# Substitutions in a minibinder against a precorrin methylase

The target was a precorrin methylase protein from *Caballeronia*.

Target sequence: MAALKWGIHAMKLCEHAMRLAVGIGCRRGASADAIESAVRRALGARAFGDIACVASIDAKRDEAGLLAFCARYRLPLHFFSAEEIVKAPGGAVSHRASKQFNVDGVCEPCALLAGNADTLIVPKTIDGGVTVAIAMMHAPLKNAI

Starting binder sequence: MSKYKEIFKENIENYRKLAKELRKELIEEGESEEEIKGMMEFIFFQFLKKLYKKLKAEKKKNQ

All structures and binding changes were computed rather than measured, and reflect how a model judged each variant's interface.

## Candidate 1: I43L

In the binder's second helix, I43 lay against target H9, A10 and L13. Compared with the starting design, I43L produced tighter predicted binding and was carried forward. Leucine contacted target A10, M11 and C14, while binder Y15 and L18 also reached target C14. Moving the side chain's branch away from the backbone probably let the helices fit together better.

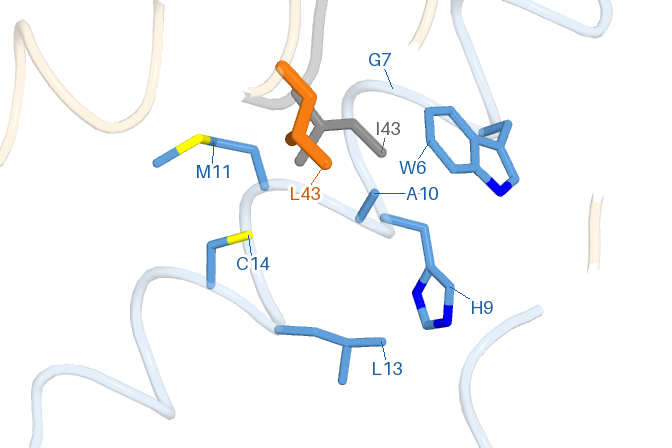
I43L, with the old side chain gray, the new one orange and target residues, including A10, M11 and C14, blue. Dashes in these pictures mark polar contacts in a single prediction; the description keeps to bonds found in a majority of the models.

## Candidate 2: K50L

Binder K50, in helix 2, touched target M11 and formed a salt bridge with target E15. Placed in the best design so far, K50L left modelled binding about where it was and was not kept. Leucine touched target M11, E15 and M18, so added nonpolar contact may have offset the lost charge pair.

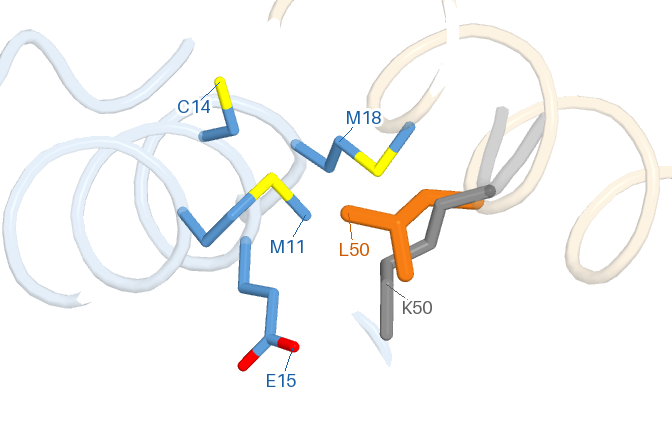
K50L beside target M11, C14, E15 and M18.

## Candidate 3: N11F

In binder helix 1, N11 only grazed target M18 and M136. The predicted effect of N11F, judged against the best design so far, was a large reduction in binding. The variant could not be placed reliably on the target, leaving the cause uncertain, though a bulky ring may have suited this space poorly.

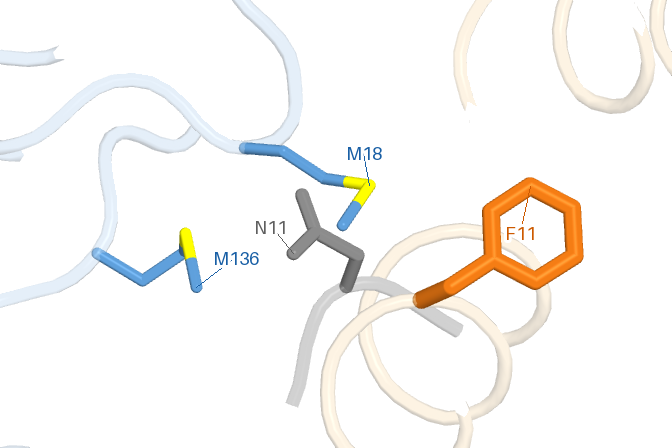
N11F near target M18 and M136.

## Candidate 4: E31Y

E31, in the binder's loop, had no consistent target partner. When the binder was modified by E31Y, its predicted affinity held steady, and glutamate was retained. Tyrosine made a hydrogen bond to the backbone of target A3, perhaps worth little because it replaced bonds to water.

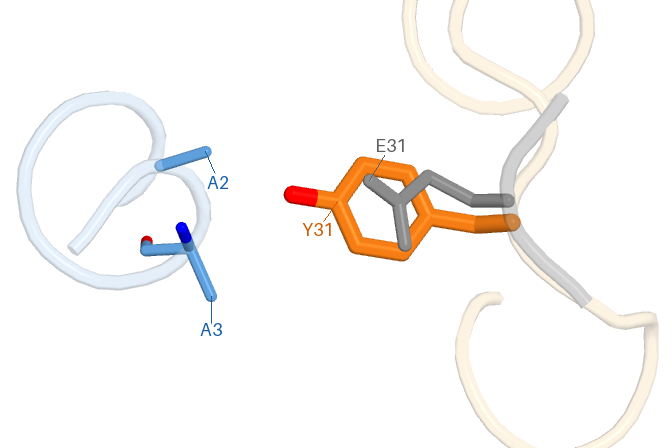
E31Y beside target A2 and A3.

## Candidate 5: E10M/E25D

In binder helix 1, E10 formed a salt bridge with target R46 and touched target I121, while E25 brushed target L141. With E10M/E25D included, the binder was expected to fall far short of the best design so far. No dependable bound arrangement emerged. Methionine could not preserve the salt bridge, but this candidate alone could not separate the two substitutions.

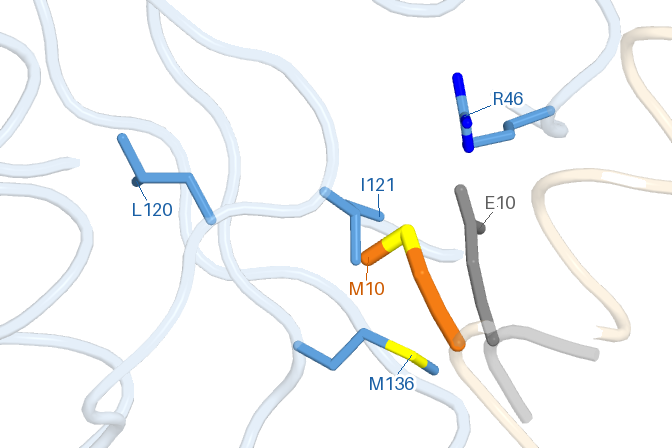
E10M, overlaid on the earlier design's pose, near target R46, I121 and M136.

## Candidate 6: K17Y

Binder K17, also in helix 1, paired with the opposite charge of target D118. Per the model, binding after K17Y moved sharply downward from the best design so far. The binder's placement became uncertain, plausibly because neutral tyrosine could not replace a salt bridge that helped position the helix.

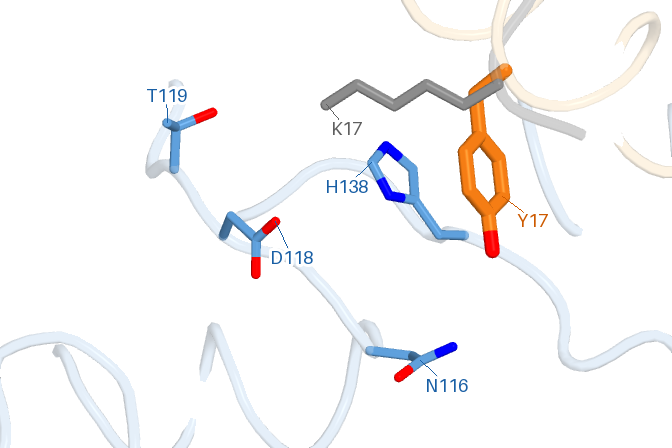
K17Y near target D118, T119 and H138.

## Candidate 7: N62F

At the end of binder helix 2, N62 made slight contact with target A45. N62F produced predicted binding equivalent to that of the best design so far and was set aside. Phenylalanine made the same marginal contact, suggesting that the position was too peripheral for extra nonpolar surface to help.

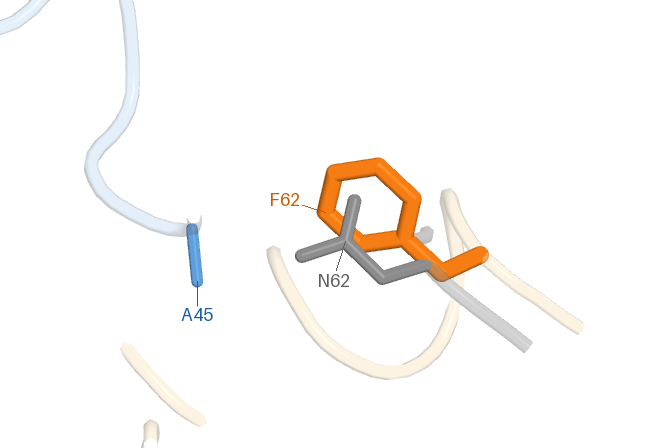
N62F beside target A45.

## Candidate 8: M40F/F45L

In binder helix 2, M40 rested on target W6, whereas F45 had no regular target contact. Introducing M40F/F45L into the best design so far shifted computed binding very unfavorably. F40 still met target W6 and L45 remained unengaged, but binder Y15 and L18 lost target C14, and binder K17 lost target D118. Either substitution could have disturbed how the helices sat.

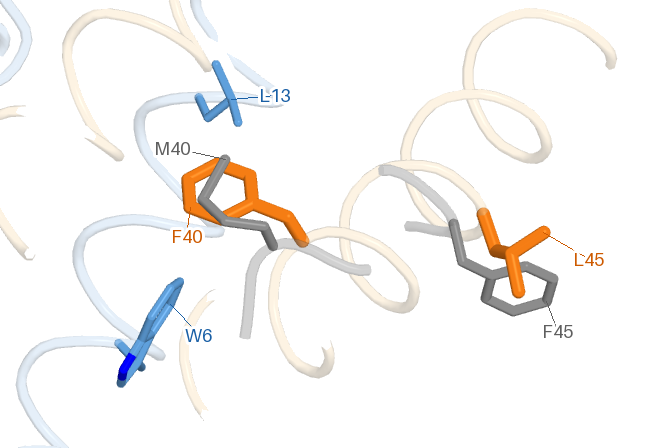
M40F/F45L with target W6 and L13.

## Candidate 9: L43Q

Binder L43 nestled against target A10, M11 and C14. Judged against the best design so far, the effect of L43Q was a steep reduction in predicted binding. Of those partners, glutamine kept only A10, and the salt bridge from binder K17 to target D118 disappeared. A polar amide was probably a poor match for this nonpolar patch.

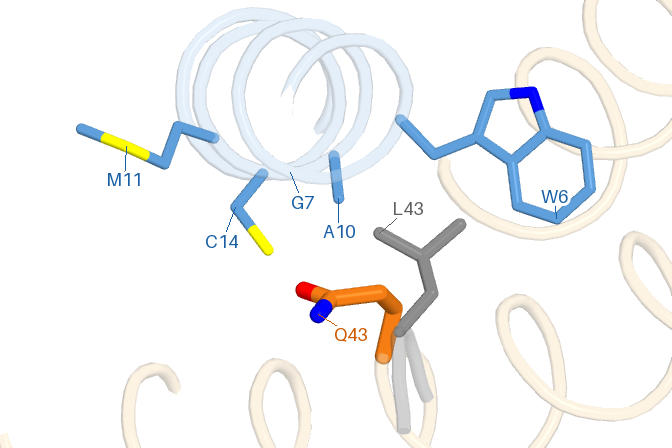
L43Q among target W6, A10, M11 and C14.

## Candidate 10: E10K

Binder E10 lay against target I121 and paired with target R46. When E10K reversed its charge, predicted affinity fell far below that of the best design so far. The model found no convincing complex, consistent with an attraction to the target's arginine having become a repulsion.

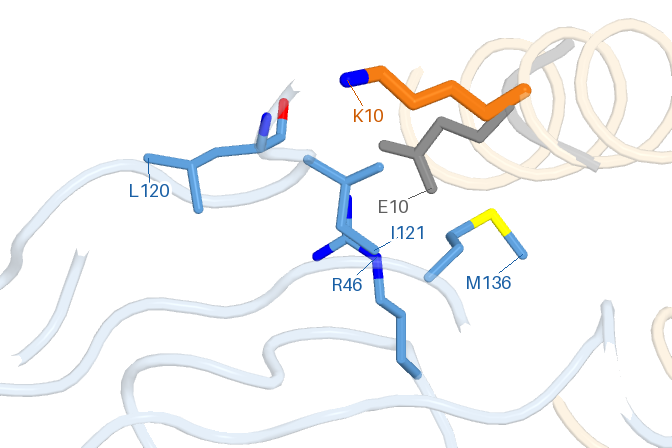
E10K, overlaid on the earlier design's pose, near target R46, I121 and M136.

## Candidate 11: N11K/Q46E

Binder N11 lightly touched target M18 and M136, and binder Q46, in helix 2, skimmed target M11. Carrying N11K/Q46E, the binder was predicted to trail the best design so far by a wide margin. Its position on the target was unresolved. Both substitutions put charges near nonpolar methionines, where shedding water is costly, so either might have been responsible.

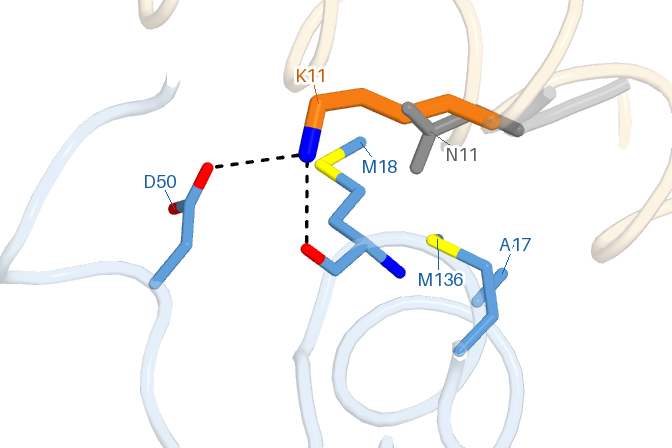
N11K near target A17, M18, D50 and M136.

## Candidate 12: E25D

Binder E25 made only glancing contact with target L141. After E25D alone, modelled binding moved far downward relative to the best design so far. Aspartate settled against target L141, while binder M39 lost target A3 and binder L43 lost target M11. These changes did not clearly explain so large a loss. The result did show that E10M need not have caused the decline in candidate 5.

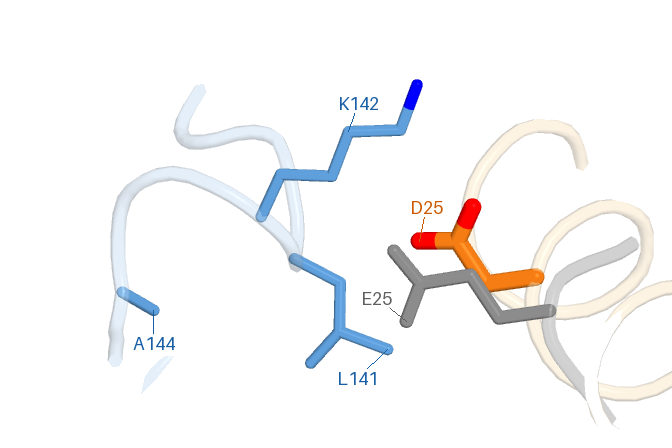
E25D beside target L141, K142 and A144.

## Candidate 13: L18M/L51F

L18, in binder helix 1, contacted target L13 and C14, while L51, in binder helix 2, just reached target M18. Compared with the best design so far, L18M/L51F produced much looser predicted binding. The new methionine kept target L13 but traded C14 for H16, A17 and H138, and the phenylalanine leaned on target M18. Binder M39, M40 and L43 each lost a partner, suggesting a shifted fit that could not be assigned to either substitution alone.

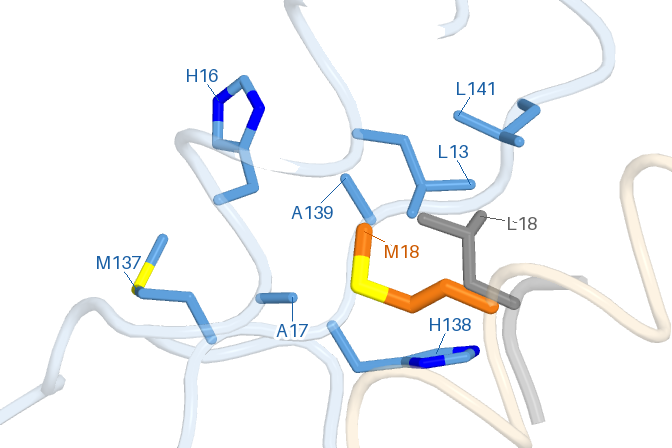
L18M among target L13, H16, A17 and H138.

## Candidate 14: K50L/E58L

Binder K50 contacted target M11 and E15. Farther along helix 2, binder E58 touched target A47 and sat near the like charge of target D50. Placed in the best design so far, K50L/E58L shifted predicted binding favorably, and both substitutions were carried forward with I43L.

L50 met target M11 and M18, L58 kept target A47, and binder K54 gained a hydrogen bond to the backbone of target M18. Because K50L alone had been neutral, the gain pointed to E58L, probably through relief of charge repulsion. Whether it also needed K50L was not tested.

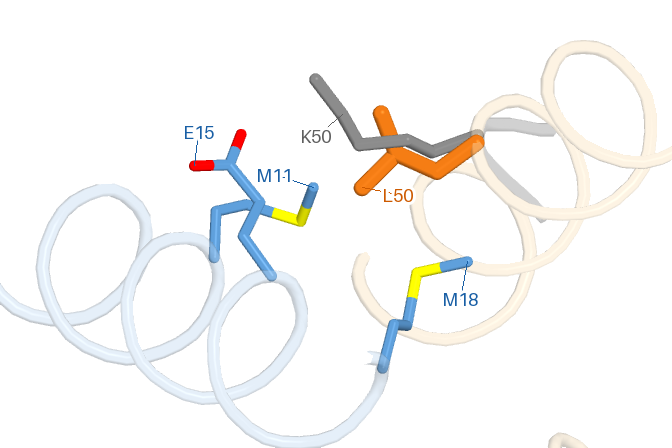
K50L beside target M11, E15 and M18.

## Candidate 15: L43I

Binder L43 now touched target W6, A10, M11 and C14. The effect of the reversion L43I, judged against the updated best design so far, was a reduction in computed binding. Isoleucine reached only target W6 and A10, supporting the inference that shape mattered here as well as nonpolar character.

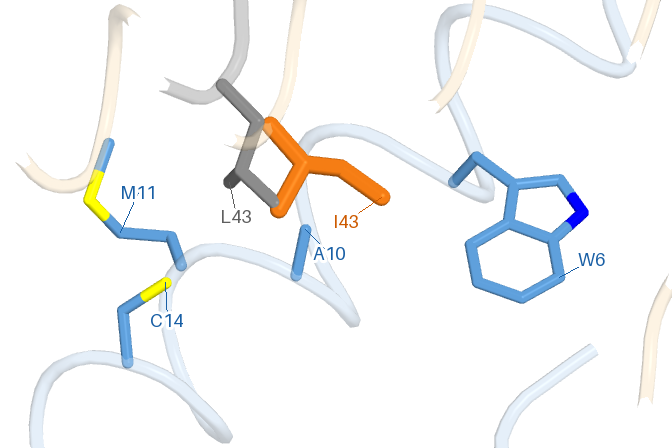
L43I among target W6, A10, M11 and C14.

## Candidate 16: N11F/E31Y

Binder N11 still grazed target M18 and M136, and the binder's loop residue E31 lacked a stable partner. With N11F/E31Y, predicted affinity fell below that of the best design so far. F11 pressed against both methionines and Y31 made no lasting contact, while binder E10, Y15 and L22 lost target M136, C14 and A10, respectively. The earlier single substitutions made N11F the likelier cause, its ring perhaps gaining contact at the expense of the rest of helix 1.

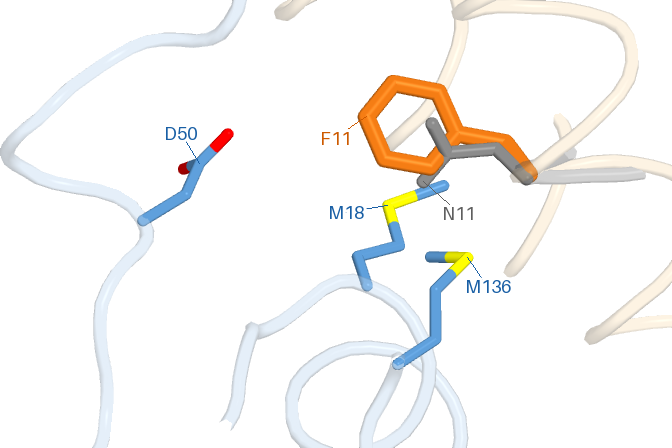
N11F near target M18, D50 and M136.

## The final design and what the target favored

The best design overall carried I43L/K50L/E58L and was predicted to bind far better than the starting design, with a confidently modelled interface.

Final binder sequence: MSKYKEIFKENIENYRKLAKELRKELIEEGESEEEIKGMMEFLFFQFLKLLYKKLKALKKKNQ

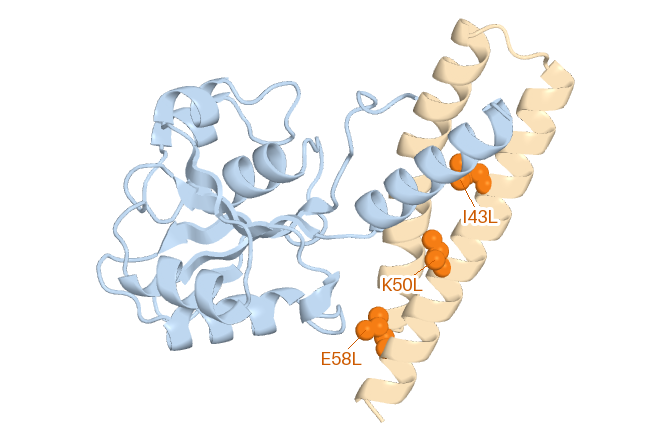
The final complex, with the target pale blue, the binder pale orange and the I43L/K50L/E58L side chains as orange spheres.

The predictions favored nonpolar side chains along the target helix from W6 to M18. Binder position 43 was central, with leucine preferred to isoleucine and strongly preferred to glutamine. Binder Y15, L18, L22, L26, M39, M40, F47, L50 and L51 covered the surrounding surface, although lysine had served about as well at 50. Near target D50, the favored arrangement kept the salt bridge from binder K54 and had leucine rather than an acid at 58.

On binder helix 1, the predictions favored keeping the polar pairings: an acid at 10 for target R46 and a base at 17 for target D118. Binder N14, never varied, hydrogen-bonded to the backbone of target A17 and M137. The model disfavored phenylalanine at binder position 11, the shorter aspartate at 25, and the pairs M40F/F45L, N11K/Q46E and L18M/L51F, while aromatic rings at peripheral positions 31 and 62 offered no predicted gain.